# Shaping a minibinder against a type VII secretion effector

Our target is a TIGR04197 family type VII secretion effector from Actinomycetes, or possibly one domain of it.

Here is the target sequence: MAGSDLQKLSQTVIGISQATKKTSANLEAFDSQFTKHVTSVKQAIEGSTQRKDQEVIDALEAARKAVKNATSALENASKVSSNYAKSLA

We start from this 93-residue, three-helix minibinder: MSKEEKEQELIELVLEEVKLIKKEQKSYKKELKKYIKILRKHKKEVKGNSEESKEKKEFITKLIELAEEVYDNLDEEELDEVIEYLEELLKNN

In silico complex, binder last:
Amino acid sequence: MAGSDLQKLSQTVIGISQATKKTSANLEAFDSQFTKHVTSVKQAIEGSTQRKDQEVIDALEAARKAVKNATSALENASKVSSNYAKSLA
Amino acid sequence: MSKEEKEQELIELVLEEVKLIKKEQKSYKKELKKYIKILRKHKKEVKGNSEESKEKKEFITKLIELAEEVYDNLDEEELDEVIEYLEELLKNN
């Protein structure tokens, strides 16, 4: 086992951790803007009993849930990959 | 601007935001696949039957399994369904 093999593995794990952190940060920024826009839509249709307006809200909440699920998975992956990178030091 | 025009404008903004999120997720999944391929190559390059070699192989295997689990949990279909629904709402308005 050559030291260059360990270095290559370490760089790969660091690369995964960095890509995961960057993607997680980008998704969190999108979620923040998304939340503001969902709130604006809800305010614009406040008091409406039309089925179409409720369908819009439901679609926006489904999208928000999907983004949250992706963000949670990425946060967990970032934590685990960072711990693995530390164990190779 | 009318209430209806404001609502449509907000839906269009949300649609574009979901498309950007999908693009970011897809880009990350592509990069993650590349790293999984590299990890599999590293695992094949571990030689010998020493305890140290076995531990290194097991560590790489666990990392591959984690990366594959993350890849599978980033569900593009959920985002596609939302995009499709929002596009239909805009078309019918």

The site is a long helical surface. It mixes hydrophobic target residues, such as L9, I16, F30, F34 and L74, with polar ones, such as T12, T20, N26 and H37. Structures and outcomes alike are computed, not measured, so every statement about binding is a prediction. Each round mutates the running best and is compared with it.

## Round 1: Positions 17 and 82

We begin with E to I at position 17 and V to L at position 82. The glutamate touches target F34 and hydrogen-bonds to H37, while the valine rests against target A62 and A63.

The pair ranks worse, and the complex cannot be modelled reliably. Isoleucine cannot make that hydrogen bond, and leucine may crowd the alanines, but we cannot separate their effects.

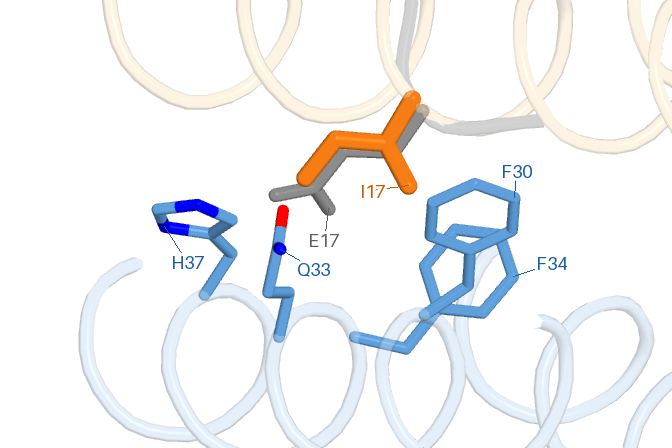
E to I at position 17 near target F30, Q33, F34 and H37, with the old side chain gray, the new one orange and target residues blue. Dashes in these pictures mark polar contacts in a single prediction; the text goes by what most predictions agree on, which may be fewer bonds.

## Round 2: Position 10

Next is L to F at position 10, where the leucine lies against target S40 and V41.

This is predicted to impair binding. No dependable structure emerges, so we can only guess that the ring is too bulky.

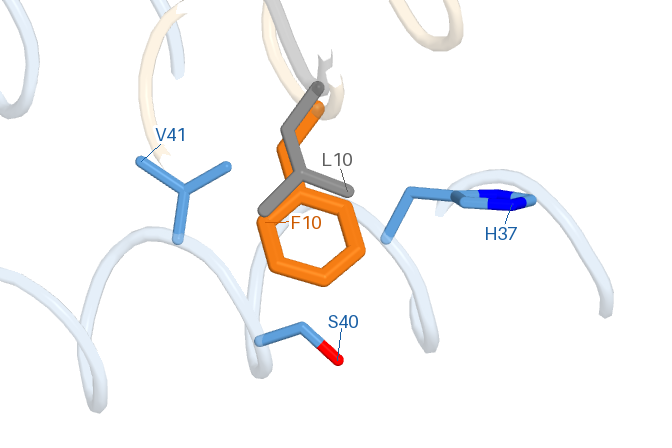
L to F at position 10, with target H37, S40 and V41.

## Round 3: Position 56

In the binder's second helix, we try K to R at position 56. The lysine touches target M1.

Predicted affinity increases, and this becomes the running best. The arginine only grazes target L6, although elsewhere binder L39, L66 and L79 gain contacts. The helices may settle differently, but the arginine's own contacts do not explain the gain.

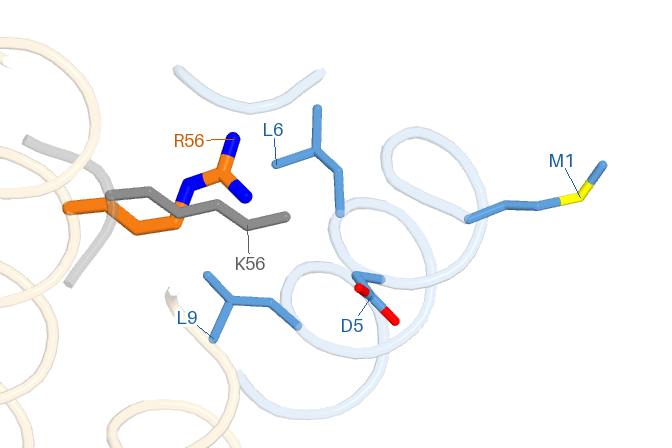
K to R at position 56, with target M1, D5, L6 and L9.

## Round 4: Position 10

With R56 in place, we return to L to F at position 10, replacing the leucine beside target S40 and V41.

The design ranks worse, again without a trustworthy pose. Whatever disfavors phenylalanine, the distant arginine does not relieve it.

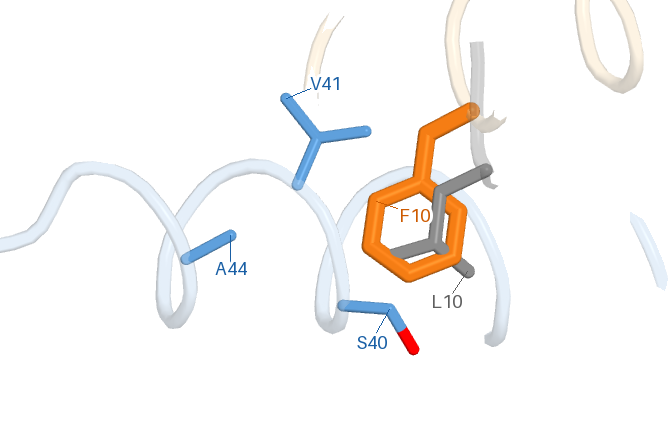
L to F at position 10, with target S40, V41 and A44.

## Round 5: Position 28

Now consider Y to F at position 28. The tyrosine sits among target A19, T20, T23 and L74 and hydrogen-bonds to T20.

The mutant is predicted to bind worse, and its placement is uncertain. Phenylalanine lacks only the hydroxyl, which makes that hydrogen bond our suspect.

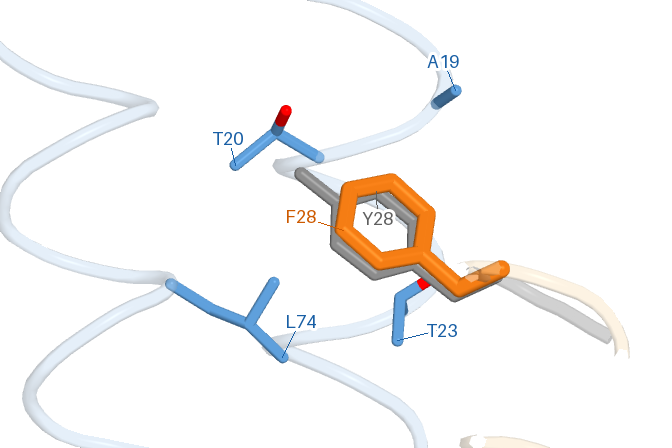
Y to F at position 28, with target A19, T20, T23 and L74.

## Round 6: Position 85

On the third helix, we make Y to S at position 85. This tyrosine hydrogen-bonds to target E55 and touches V56 and A59.

Predicted affinity is about unchanged, so we keep tyrosine. Serine just brushes target A59, while binder F59 and V70 gain contacts and others lose some. Apparently a well-connected residue can still be dispensable.

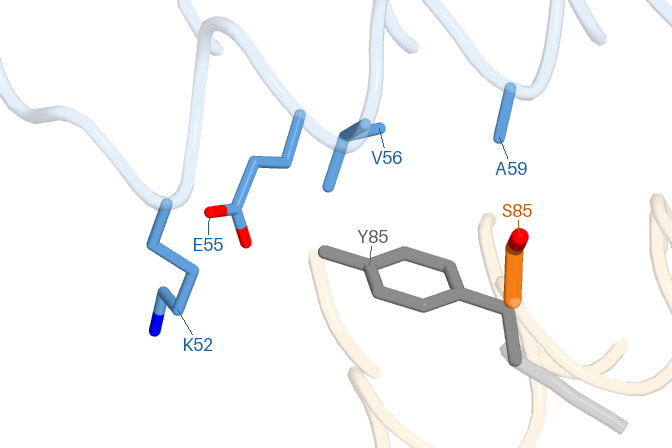
Y to S at position 85, with target K52, E55, V56 and A59.

## Round 7: Position 7

Here we have E to M at position 7. The glutamate lies against target A44 and I45, and in the starting model it is near the like-charged target D53.

The design ranks about the same, and the running best stands. Methionine touches target I45 and V56. A hydrophobic side chain seems a natural fit, but contacts lost elsewhere may offset any benefit.

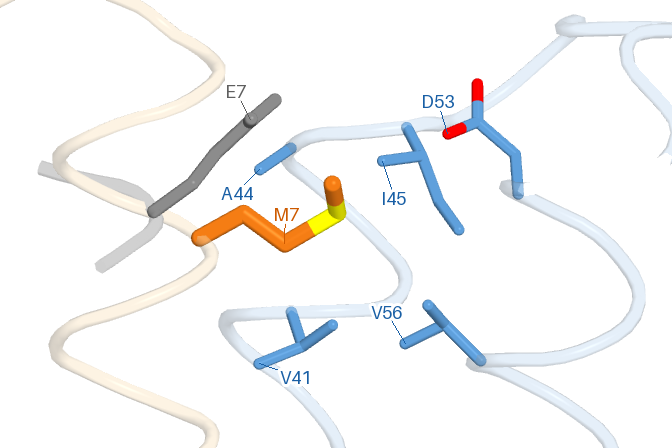
E to M at position 7, with target V41, A44, I45, D53 and V56.

## Round 8: Position 35

Take Y to F at position 35, where the tyrosine covers target G15 and I16.

Predicted affinity decreases. The new ring contacts target T12, V13 and I16, while binder L39 loses T12 and I16, and binder H42 loses its hydrogen bond to T12. Perhaps a wholly nonpolar ring settles differently and disturbs its neighbors.

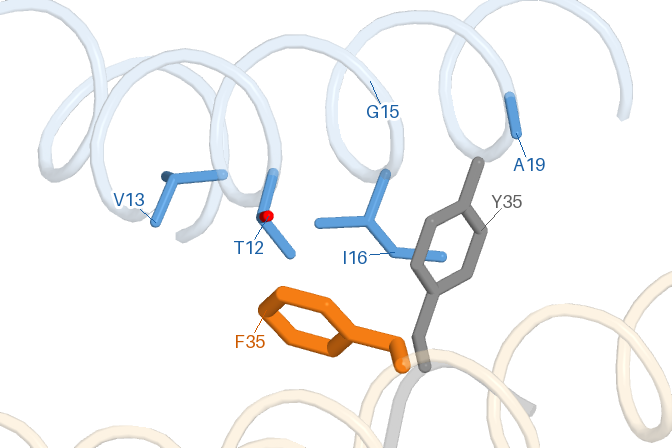
Y to F at position 35, with target T12, V13, G15, I16 and A19.

## Round 9: Position 17

We now try E to D at position 17. The glutamate touches target Q33, F34 and H37, with a hydrogen bond to H37.

The mutant is predicted to bind far better and becomes the running best. Aspartate hydrogen-bonds to both Q33 and H37 and stays against F34. Nearby, binder V14, I21 and E24 gain contacts with target V38, F34 and F30, respectively. The shorter side chain probably places its carboxylate better and lets the helices draw together.

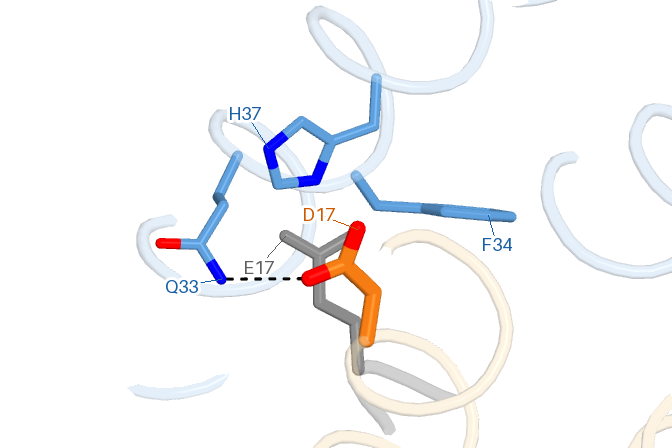
E to D at position 17, with target Q33, F34 and H37.

## Round 10: Positions 28 and 42

This round combines Y to F at position 28 with H to I at position 42. The tyrosine hydrogen-bonds to target T20. The histidine touches target K8, L9 and T12 and hydrogen-bonds to T12.

The combination ranks far worse. F28 keeps the tyrosine's neighbors, I42 keeps K8 and L9, and both hydrogen bonds vanish. The mutation at 28 already fared poorly alone, so we cannot say what isoleucine contributes.

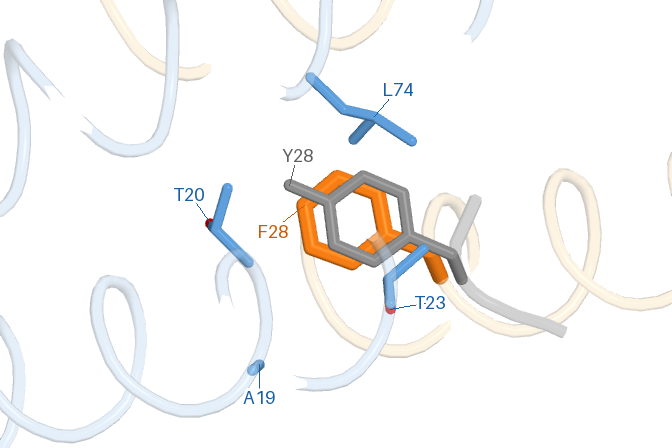
Y to F at position 28, with target A19, T20, T23 and L74.

## Round 11: Position 10

What about L to F at position 10 with D17 present? The leucine still meets target S40 and V41.

Predicted affinity decreases sharply. The ring keeps those neighbors and adds target A44, but binder I21 loses target F34, and binder V82 loses target A59. The extra bulk may push the helices out of register.

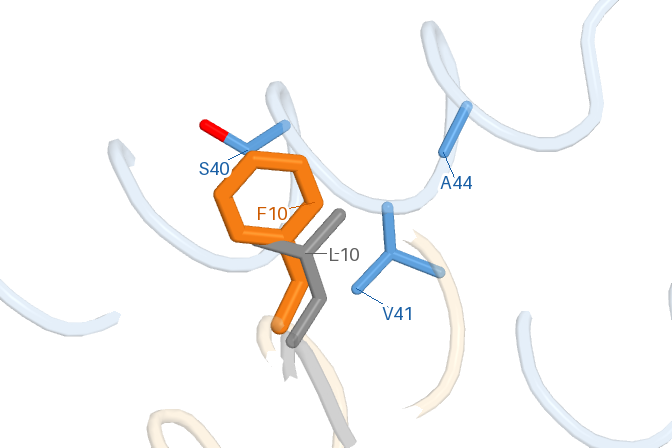
L to F at position 10, with target S40, V41 and A44.

## Round 12: Positions 42 and 45

We pair H to L at position 42 with E to K at position 45. The histidine lies against target K8 and L9 and hydrogen-bonds to T12. The glutamate has no consistent partner on the target.

Together they are predicted to improve binding, and both enter the running best. L42 touches target D5, K8 and L9, while K45 forms a salt bridge with D5. Swapping a negative charge for a positive one near an aspartate plausibly helps, but neither mutation is tested alone. Notice that the gain comes despite losing the hydrogen bond to T12.

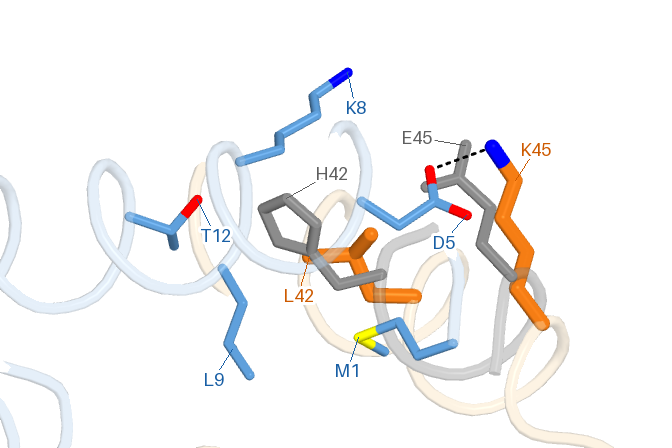
H to L at position 42 and E to K at position 45, with target M1, D5, K8, L9 and T12.

## Round 13: Position 28

On this background we make Y to F at position 28 by itself. The tyrosine still touches target A19, T23 and L74 and hydrogen-bonds to T20.

The mutation is predicted to impair binding. This model lets us see the ring keep all its neighbors while the hydrogen bond disappears, which supports a role for the hydroxyl.

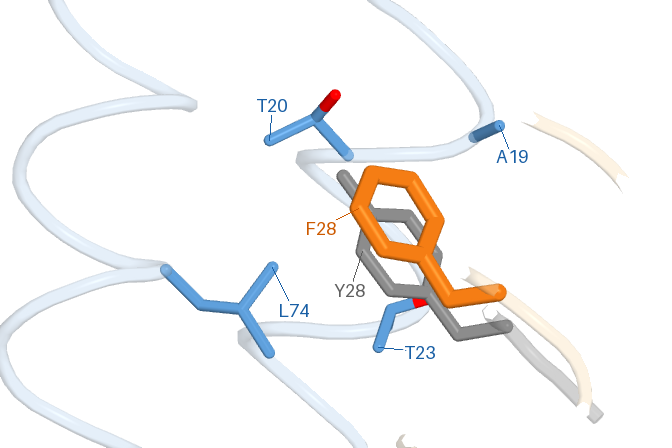
Y to F at position 28, with target A19, T20, T23 and L74.

## Round 14: Position 86

Next comes L to D at position 86, whose leucine makes only glancing contact with target L60.

The design is predicted to bind about as well, and leucine stays. Aspartate finds no lasting target contact, so this position is probably too peripheral to matter much.

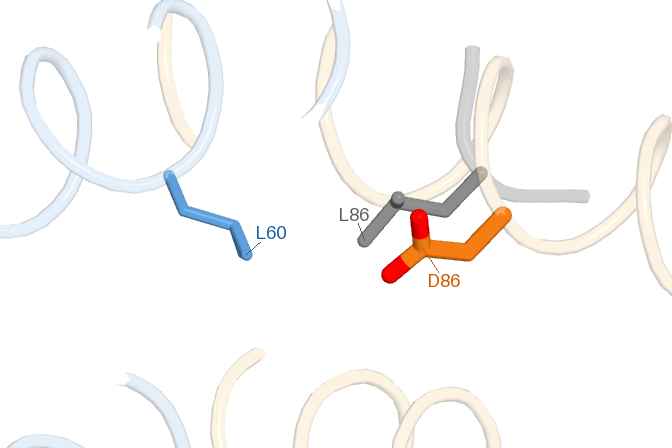
L to D at position 86, with target L60.

## Round 15: Position 10

We revisit L to F at position 10, now with L42 and K45 present. The leucine's partners remain target S40 and V41.

The mutant ranks worse. Again the ring reaches target A44 while binder I21 loses target F34. That recurring trade suggests a local gain paid for farther along the helix.

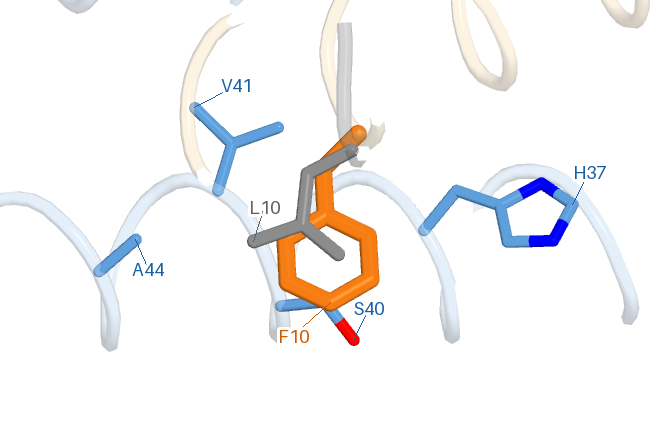
L to F at position 10, with target H37, S40, V41 and A44.

## Round 16: Positions 13 and 82

Here we make L to S at position 13 and V to E at position 82. The leucine leans on target H37, and the valine on target A59 and A63.

The design is predicted to bind far worse. S13 still touches H37, and E82 lies against target A62 and A63. Serine offers less hydrophobic surface, and glutamate puts a charge against alanines. Either could account for the drop.

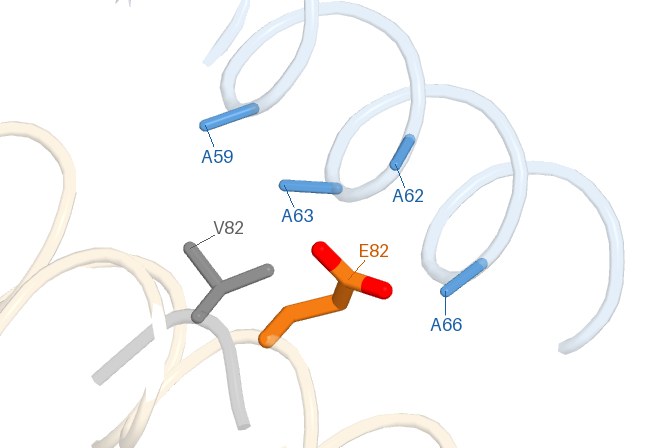
V to E at position 82, with target A59, A62, A63 and A66.

## Round 17: Position 63

Back on the second helix, we try L to F at position 63. The leucine nestles against target V13 and Y84.

Predicted affinity decreases. Phenylalanine adds target I16 and S81 to those partners, but binder I21, L66 and N73 lose contacts. As at position 10, a larger side chain may compromise the fit elsewhere.

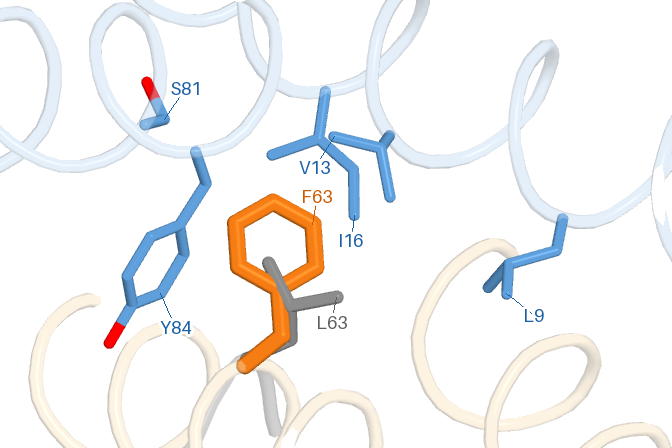
L to F at position 63, with target L9, V13, I16, S81 and Y84.

## Round 18: Position 73

Consider N to K at position 73, where the asparagine touches target A73.

The ranking is essentially unchanged, so we retain asparagine. Lysine touches the same alanine, which offers no partner for its charge and probably has little preference between them.

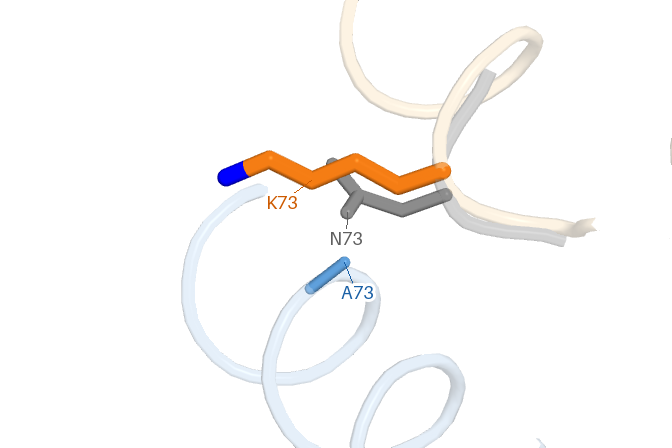
N to K at position 73, with target A73.

## Round 19: Position 35

We turn to Y to K at position 35. The tyrosine now lies across target T12, G15 and I16.

Predicted affinity stays about level, and the running best stands. Lysine keeps the same contacts, presumably through its long hydrocarbon stem. Since phenylalanine ranked worse, a polar tip may matter more than a ring, although those mutations were made on different backgrounds.

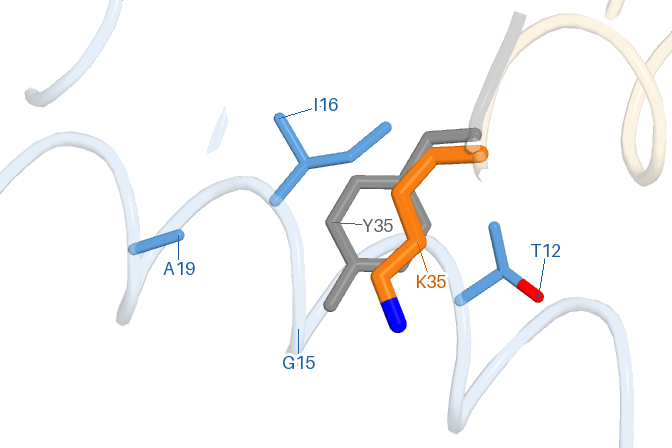
Y to K at position 35, with target T12, G15, I16 and A19.

## What this target wants from a binder

The overall best is the design from round 12, carrying R56, D17, L42 and K45. It ranks far better than the start, and its interface is modelled with confidence.

Here is its sequence: MSKEEKEQELIELVLEDVKLIKKEQKSYKKELKKYIKILRKLKKKVKGNSEESKERKEFITKLIELAEEVYDNLDEEELDEVIEYLEELLKNN

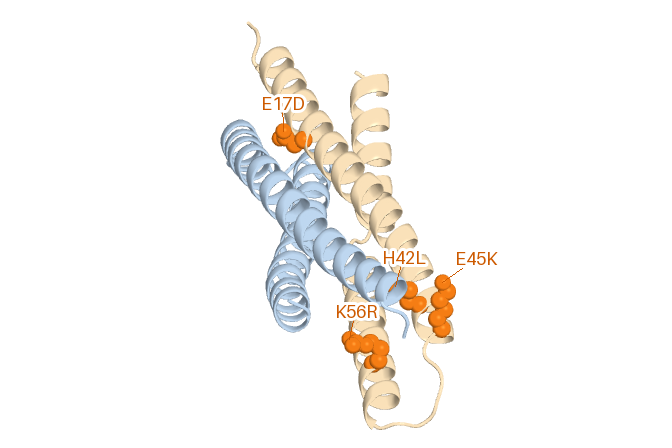
The final complex, with the target pale blue, the binder pale orange and side chains that differ from the start as orange spheres.

The predictions favor well-placed polar groups within a long hydrophobic interface. The clearest are aspartate at binder position 17, bonding to target Q33 and H37, and tyrosine at 28, bonding to target T20. They also favor leucine at 42 together with lysine at 45, facing target D5, and arginine at 56, for reasons that remain unclear.

Binder V14, V18, L20 and I21 supply hydrophobic contact around target F30 and F34, and binder F59 does so around target L9 and Y84, though none of these is tested by mutation. At positions 10 and 63, leucine is preferred. Keeping L13 and V82 is prudent, although the evidence comes only from paired mutations. Positions 7, 73, 85 and 86 tolerate the substitutions tried, and 35 accepts lysine.

The predictions argue against phenylalanine at 10, 28, 35 and 63. On this surface, they favor side chains that fit the space and keep the key hydrogen bonds over those that simply touch more of the target.